# Substitutions in a nanobody against a bacterial ferredoxin

The target is a bacterial ferredoxin, a small iron–sulfur protein that carries electrons.

Target sequence: MPSITFVHPDGRAQRIDGGDGESAMQAATRHDVNGILAECGGNAMCATCHVYVDEDWLARLPAMGDDEDALLDGAAAERRANSRLSCQIKLAADLDGLVLNLPDRQL

The binder is a nanobody (VHH) of 116 residues, which starts as: QLQLVESGGGLVQAGGSLRLSCTASGSTSWMGWFRQGPGKEREFVAYILVLIGSTYYADSVKGRFTISRDNAKNTLYLQMNSLKSEDTAVYYCAAIPATPELKLVWGKGTRVTVSS

This is the structural model for those sequences.
Amino acid sequence: MPSITFVHPDGRAQRIDGGDGESAMQAATRHDVNGILAECGGNAMCATCHVYVDEDWLARLPAMGDDEDALLDGAAAERRANSRLSCQIKLAADLDGLVLNLPDRQL
Amino acid sequence: QLQLVESGGGLVQAGGSLRLSCTASGSTSWMGWFRQGPGKEREFVAYILVLIGSTYYADSVKGRFTISRDNAKNTLYLQMNSLKSEDTAVYYCAAIPATPELKLVWGKGTRVTVSS
């Protein structure tokens, strides 16, 4: 089972186990990862699942789609080069150990 | 299939106002406005989260534009005040259907021209 580490804005790291084919957002919701992700109800319907992908992992993710790119420009926290929507990151064995930094707000 | 129909664009003098409307054919979880000026990339303008009513604005429009929604009419509005020539663009309504799949649906756009 691929593991994910969420780094909170205060620096606290929270490691959880995800499932193959599950999105990073879905795994975060199942484990009640504290933060604004819970505000959207656990589905990718509100497009507020913004994360900053750790530098060491960024190149391993699949390319961003046009819809994700457009929605990231509306993210409440600043868009950076390593911004992704966690609902678009599908977990698999090659992402075991993925590190995602949570922004300081989603709303 | 979710469809979005925009209206309200037109020609207006700098300092003037326009109100854009966008009616959705079905339930949405997120609605917003983007714009694309001549020779520019499309840029975000504002959004509203349908369930909780939270809004967010691009810095370039804060204090001048107000996004709102009429839930009964399933209609999104953008009140644009103190318009500047930089606001000249095609304005696109966008929405995410109230479904599990993240899919951004786009309107055809409505043109706003701000003359000096």
């Amino acid at each position: 089972m691929p593991s994910i580490t969420f780094v909170h804005p205060d620096g606290r790291a929270q490691r959880i186990d995800g499932g193959d084919g599950e999105s990073a957002m879905q795994a975060a919701t199942r484990h009640d990862v504290n933060g604004i992700l819970a505000e959207c109800g656990g589905n990718a319907m509100c497009a507020t699942c913004h994360v900053y992908v750790d530098e060491d992992w960024l190149a391993r993710l699949p390319a961003m789609g046009d819809d994700e790119d457009a929605l990231l420009d509306g993210a409440a926290a600043e868009r950076r080069a390593n911004s992704r929507l966690s609902c678009q990151i599908k977990l698999a064995a090659d992402l075991d150990g993925l590190v995602l930094n949570l922004p300081d707000r989603q709303l | 299939q979710l469809q979005l129909v925009e209206s309200g664009g037109g020609l207006v003098q700098a300092g003037g106002s326009l109100r854009l409307s966008c009616t959705a054919s079905g339930s949405t979880s997120w609605m917003g406005w983007f714009r694309q000026g001549p020779g520019k990339e499309r840029e975000f303008v504002a959004y509203i989260l349908v369930l909780i009513g939270s809004t967010y604005y691009a810095d370039s429009v804060k204090g001048r534009f107000t996004i709102s929604r009429d839930n009964a009419k399933n209609t999104l509005y953008l009140q644009m005040n103190s318009l500047k020539s930089e606001d000249t663009a095609v304005y696109y309504c966008a929405a995410i259907p109230a479904t599990p799949e993240l899919k951004l649906v786009w309107g055809k756009g409505t043109r706003v021209t701000v003359s000096s």

Structures and binding outcomes alike come from computation, not measurement. Numbering runs sequentially along each chain and follows no antibody scheme.

The site on the target includes a loop carrying Met45, Cys46 and Thr48, a helical stretch from Asp67 to Gly74, and the nearby Ala76, Gln88 and Leu107. The binder's Trp30, Phe34, Phe44, Tyr47 and Trp106 cover the helical stretch with aromatic rings. Its three binding loops, CDR1, CDR2 and CDR3, all reach the target.

Each round applies substitutions to the best design so far, called the incumbent.

## Round 1: A98V

Is the prediction a gain, a loss or no change from A98V?

Result: No change to speak of, so the starting design remains the incumbent.

Ala98, in the binder's CDR3, has no steady contact, and the larger valine only grazes target Asn43. Elsewhere, binder Leu49 picks up target Glu39, while binder Ser29 loses its packing against target Met45. The added methyl groups seem to find little to cover.

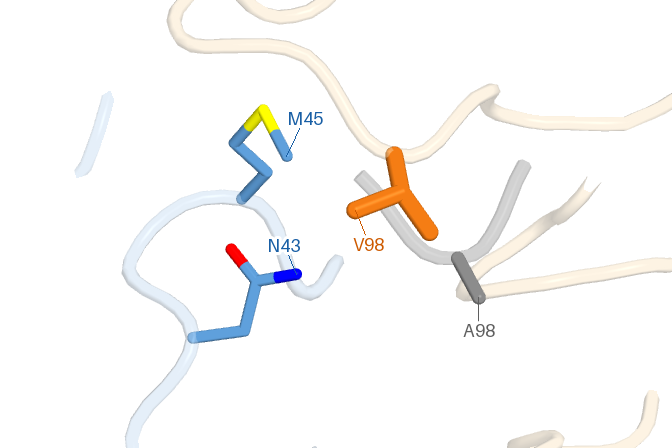
A98V near target Asn43 and Met45, with the old side chain gray, the new one orange and target residues blue. Throughout, dashed lines are the polar contacts of just the one model drawn; some don't hold up in repeat predictions, and the text doesn't count them.

## Round 2: W30V + S54V + Y56M

What is your verdict on W30V + S54V + Y56M: a help, a hindrance or neither for predicted binding?

Result: A hindrance, and the set is dropped.

Trp30 in CDR1 lies against target Leu71, whereas valine meets target Cys46 instead. Ser54 in CDR2 brushes target Leu107, and valine there has no steady partner. Tyr56, flanking CDR2, covers target Gly74 and Ala76, but methionine keeps only Ala76. Losing broad aromatic surfaces may loosen the fit, though no single substitution can be blamed.

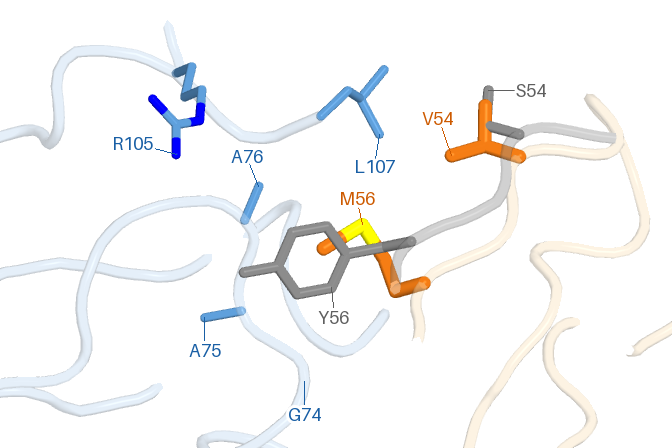
S54V + Y56M, with target Gly74, Ala76 and Leu107.

## Round 3: P100L + L102T + L104Y

True or false: with P100L + L102T + L104Y, the binder is predicted to bind less well than the incumbent.

Result: True, and by a wide margin. The incumbent stays.

All three sit in CDR3. Pro100 only skims target Ala44, but Leu102 rests against target Leu71 and Gln88. Leu104 meets target Leu71 and Asp67, and its backbone hydrogen-bonds to Asp67. The variant cannot be placed reliably on the target, so its contacts are unknown. A small polar threonine and a bulky tyrosine may spoil the nonpolar cover over Leu71, although the three effects cannot be separated.

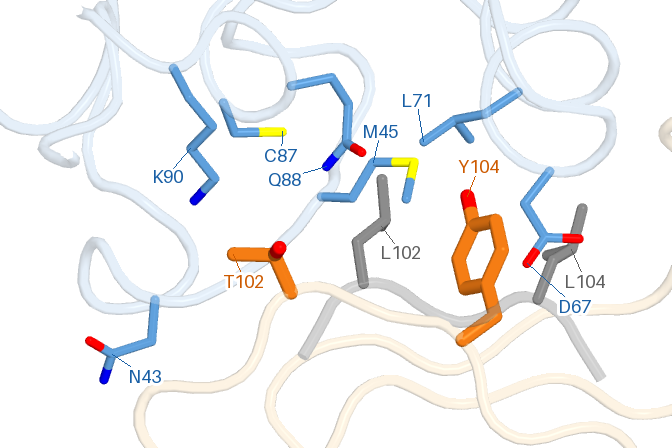
L102T + L104Y, with target Asp67, Leu71 and Gln88.

## Round 4: S29P + L49H + L102I

Gain, loss or no change in modelled binding from S29P + L49H + L102I?

Result: Loss. None of the three is kept.

Ser29 in CDR1 hydrogen-bonds to the backbone of target Met45, Leu49 in CDR2 lies against target Cys46 and Thr48, and binder Leu102 meets target Leu71 and Gln88. No dependable complex emerges for the variant. Proline cannot donate a hydrogen bond, histidine is more polar than leucine, and isoleucine branches closer to the backbone; any of these could contribute.

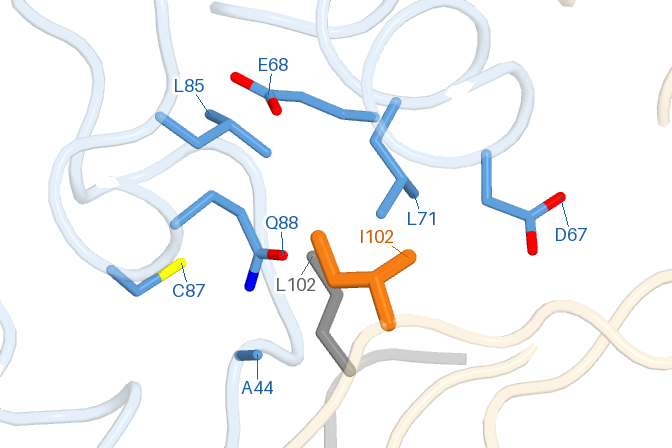
L102I, with target Asp67, Glu68, Leu71 and Gln88.

## Round 5: A98M

Would you call A98M a help, a hindrance or neither for predicted binding?

Result: Neither, really. Ala98 stays.

Methionine is long enough to reach from CDR3 to target Met45, where alanine has no lasting contact. The nonpolar pairing is chemically reasonable, but restraining a flexible side chain may offset the benefit. An added contact need not improve a design.

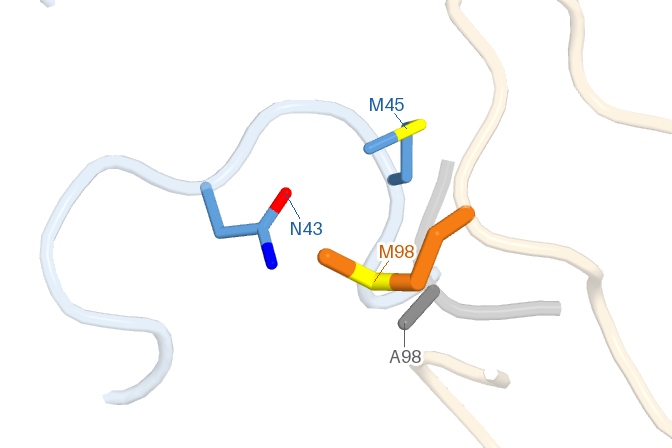
A98M, with target Asn43 and Met45.

## Round 6: Y56F

True or false: with Y56F, modelled binding no longer matches the incumbent's.

Result: False; it is expected to bind about as well, and the incumbent stays.

Phenylalanine keeps the tyrosine's contacts with target Gly74 and Ala76 and adds Ala75, while binder Ser29 loses its packing against target Met45. The tyrosine hydroxyl appears dispensable on this patch of small residues.

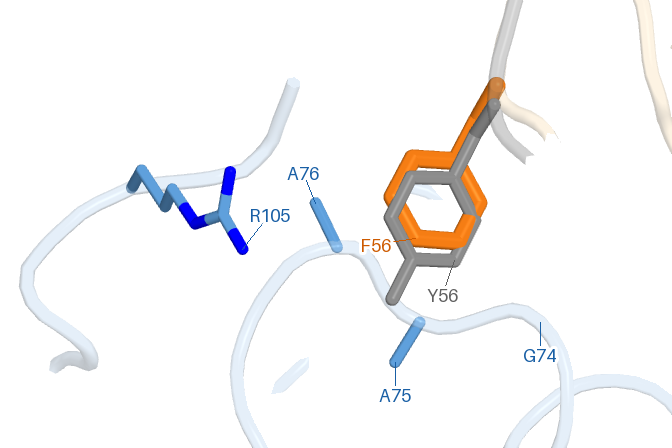
Y56F, with target Gly74, Ala75 and Ala76.

## Round 7: L49N

Does L49N bring a predicted gain, a loss or no change?

Result: A large loss. Leu49 is retained.

The binder's leucine sits against target Cys46 and Thr48; with asparagine, no trustworthy binding arrangement is found. The two side chains are similar in shape, but asparagine ends in a polar amide that is costly to bury without hydrogen-bond partners. This lone substitution suggests that the position needs a nonpolar side chain.

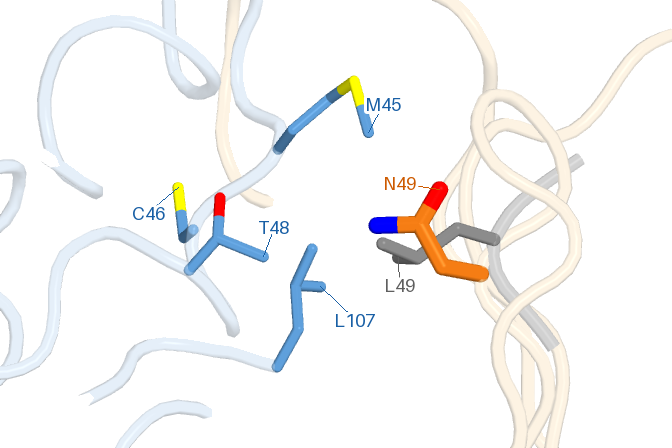
L49N, with target Cys46, Thr48 and Leu107.

## Round 8: T99S

Your verdict on T99S: a help, a hindrance or neither for computed binding?

Result: Neither, so it is not carried forward.

Thr99 in CDR3 only brushes target Met45, and serine makes similarly faint contact with Met45 and Asn43. The lost methyl group probably does little at this edge of the interface.

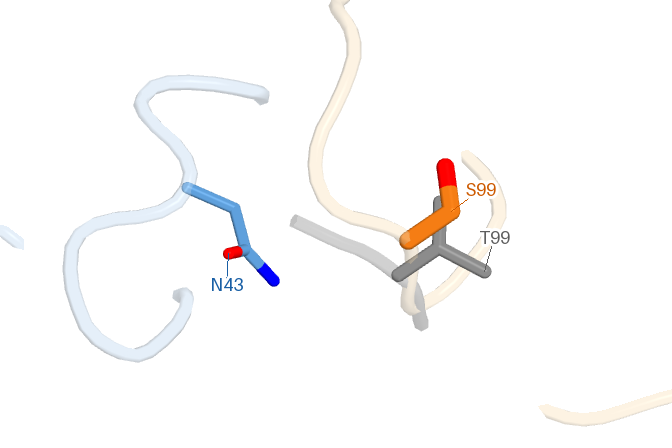
T99S, with target Asn43.

## Round 9: W30F + A98N + T99S

True or false: W30F + A98N + T99S leaves predicted binding weaker than the incumbent's.

Result: True, and the set is discarded.

In the incumbent, Trp30 contacts target Leu71, Ala98 has no steady partner and Thr99 grazes target Met45. The variant's placement is too uncertain to read contacts from. Since T99S alone is neutral, suspicion falls on the smaller ring at 30 or the polar amide at 98, but neither is tested alone.

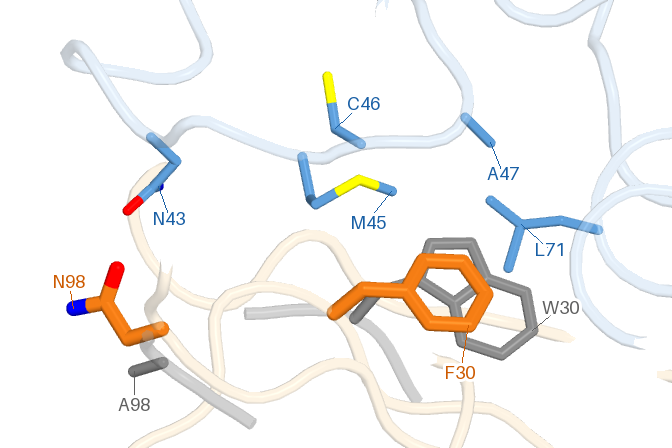
W30F + A98N, with target Asn43, Met45, Cys46 and Leu71.

## Round 10: L102Y

Gain, loss or no change in expected binding from L102Y?

Result: Loss. Leu102 stays.

The binder's leucine fits against target Leu71 and Gln88, and the tyrosine variant yields no reliable complex. A longer, rigid ring with a polar tip may not fit the space that leucine occupies.

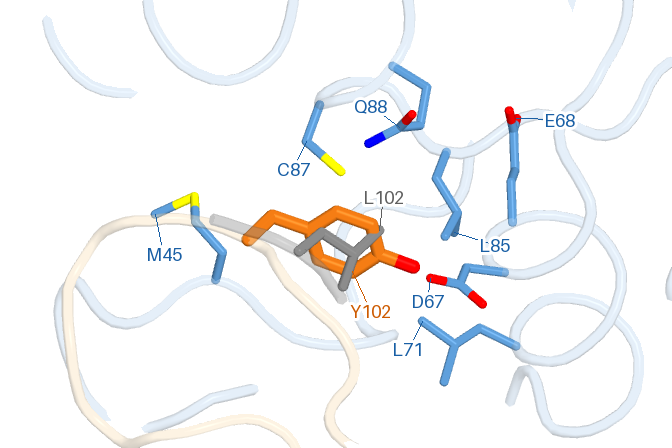
L102Y, with target Leu71, Leu85 and Gln88.

## Round 11: I52V + P97E + P100D

Is I52V + P97E + P100D a help, a hindrance or neither for modelled binding?

Result: Neither, really. The starting design is still the incumbent.

Ile52 in CDR2 contacts target Leu107, while the shorter valine only skims target Glu39. In CDR3, position 97 has no steady contact before or after, and position 100 trades a faint touch on target Ala44 for one on Met45. Binder Ser29 loses its packing against Met45. The new negative charges are probably tolerated because they stay largely in water.

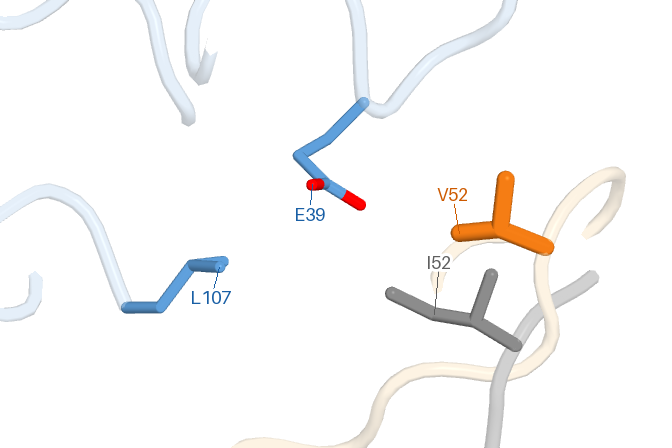
I52V, with target Glu39 and Leu107.

## Round 12: S29M + Y56V + A98M

True or false: with S29M + Y56V + A98M, the binder is predicted to bind less well than the incumbent.

Result: False; it is predicted to bind better and becomes the incumbent.

Binder Met29 gives up serine's hydrogen bond to target Met45 and touches that residue only lightly. Val56 merely grazes target Gly74 and Leu107, where tyrosine covers Gly74 and Ala76. Met98, like alanine, has no steady contact here. Binder Ser54 does settle against target Leu107, but these mostly lighter contacts do not explain the gain, and the credit belongs to the set.

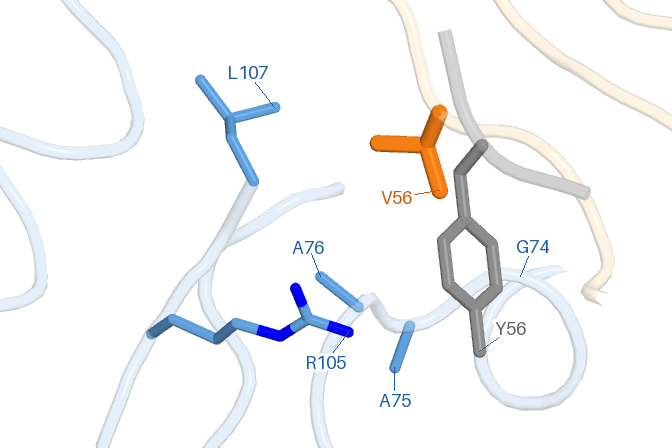
Y56V, with target Gly74, Ala76 and Leu107.

## Round 13: S54M

Is a gain, a loss or no change predicted from S54M?

Result: Loss, so Ser54 is kept.

Serine and methionine at this CDR2 position both lie against target Leu107, so the contacts alone give no explanation. The longer side chain may crowd the end of the target's chain.

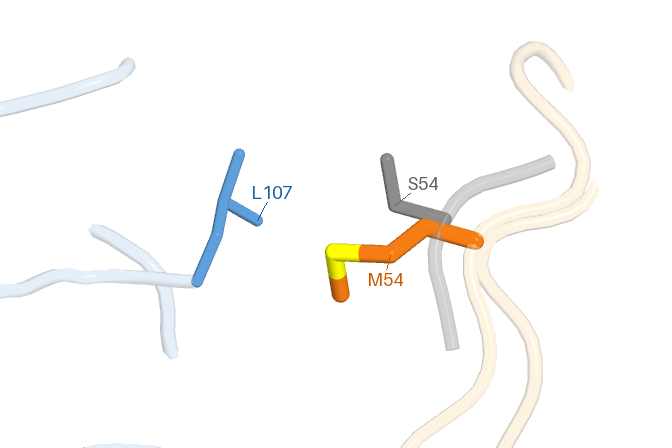
S54M, with target Leu107.

## Round 14: Y47P

How would you judge Y47P for predicted binding: a help, a hindrance or neither?

Result: A severe hindrance. The incumbent stands.

Tyr47, on the binder strand leading into CDR2, rests against target Gly74, whose lack of a side chain lets a ring come close. The proline variant has no credible position on the target. Proline removes both the aromatic ring and a backbone hydrogen-bond donor, so it may damage the nanobody's own sheet as well as the contact.

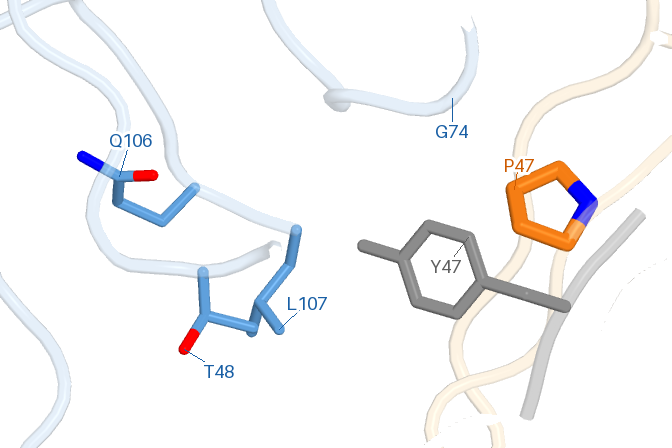
Y47P, with target Thr48, Gly74 and Leu107.

## Round 15: P100E

True or false: with P100E, computed binding falls short of the incumbent's.

Result: False; it is expected to bind better, and P100E joins the incumbent.

Neither proline nor glutamate at this CDR3 position holds a steady contact, though binder Leu49 gains one with target Leu107. The benefit is probably indirect, perhaps through a more flexible loop or a changed surface charge.

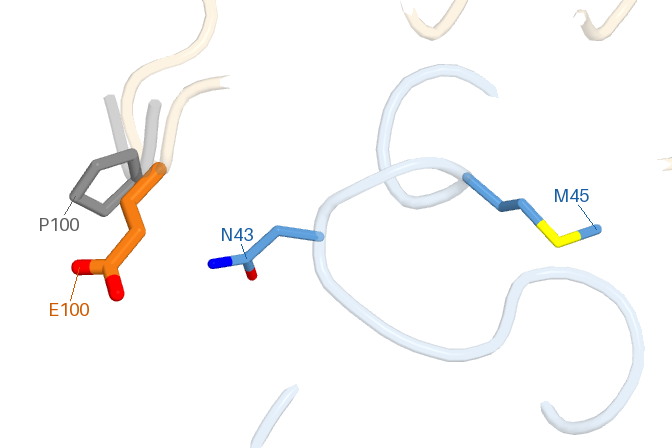
P100E, with target Asn43 and Met45.

## Round 16: I96T

Gain, loss or no change in predicted binding from I96T?

Result: Gain. The substitution is carried forward.

In the incumbent, Ile96 of CDR3 contacts target Leu71. Threonine instead lies against target Met45 and hydrogen-bonds to its backbone, while binder Trp30 and Leu49 both gain contact with target Cys46. Threonine keeps isoleucine's branched shape and adds a hydroxyl, which plausibly suits the accessible backbone of this target loop.

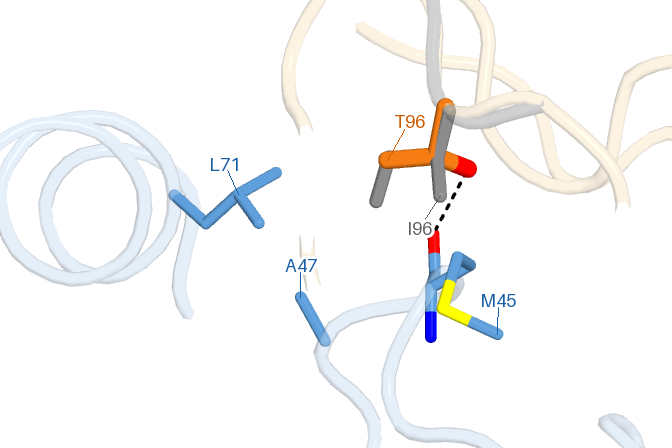
I96T, with target Met45, Ala47 and Leu71.

## The design with S29M + Y56V + I96T + A98M + P100E

The best design overall combines the substitutions of rounds 12, 15 and 16. It is predicted to bind far better than the start, with moderate confidence in the modelled interface.

Final sequence: QLQLVESGGGLVQAGGSLRLSCTASGSTMWMGWFRQGPGKEREFVAYILVLIGSTVYADSVKGRFTISRDNAKNTLYLQMNSLKSEDTAVYYCAATPMTEELKLVWGKGTRVTVSS

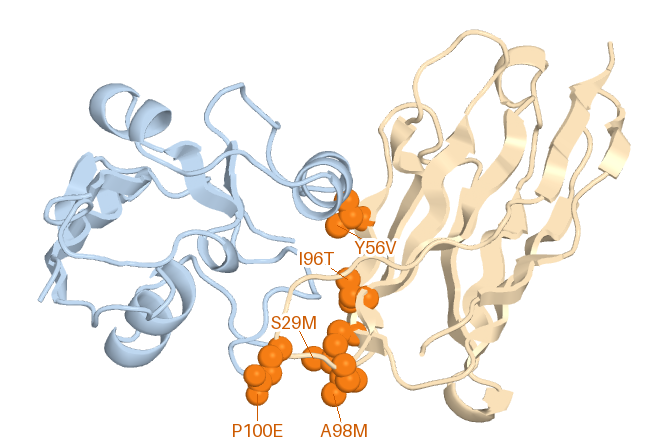
The whole final complex, with the target pale blue, the binder pale orange and the side chains that differ from the start as orange spheres.

## What this target wants from a binder

Over the target's helical stretch, the predictions favor aromatic and aliphatic cover. Binder Trp30, Leu102 and Leu104 surround target Leu71, binder Phe34 and Trp106 cover target Ala70, and binder Phe44 and Tyr47 lie over target Gly74. The backbone of Leu104 also hydrogen-bonds to target Asp67. Phe34, Phe44 and Trp106 are never varied, so their role rests on contacts alone.

At the target's Met45 and Cys46 loop, the predictions favor a nonpolar leucine at binder position 49 and a small hydrogen-bonding threonine at 96. Around the binder's rim, they favor a small serine at 54, glutamate at 100, and Met29, Val56 and Met98 as a group.

They argue against asparagine at 49, proline at 47, tyrosine at 102 and methionine at 54, each of which weakens predicted binding by itself. Shrinking Trp30 or replacing Leu104 also looks risky, though that evidence comes only from combined substitutions.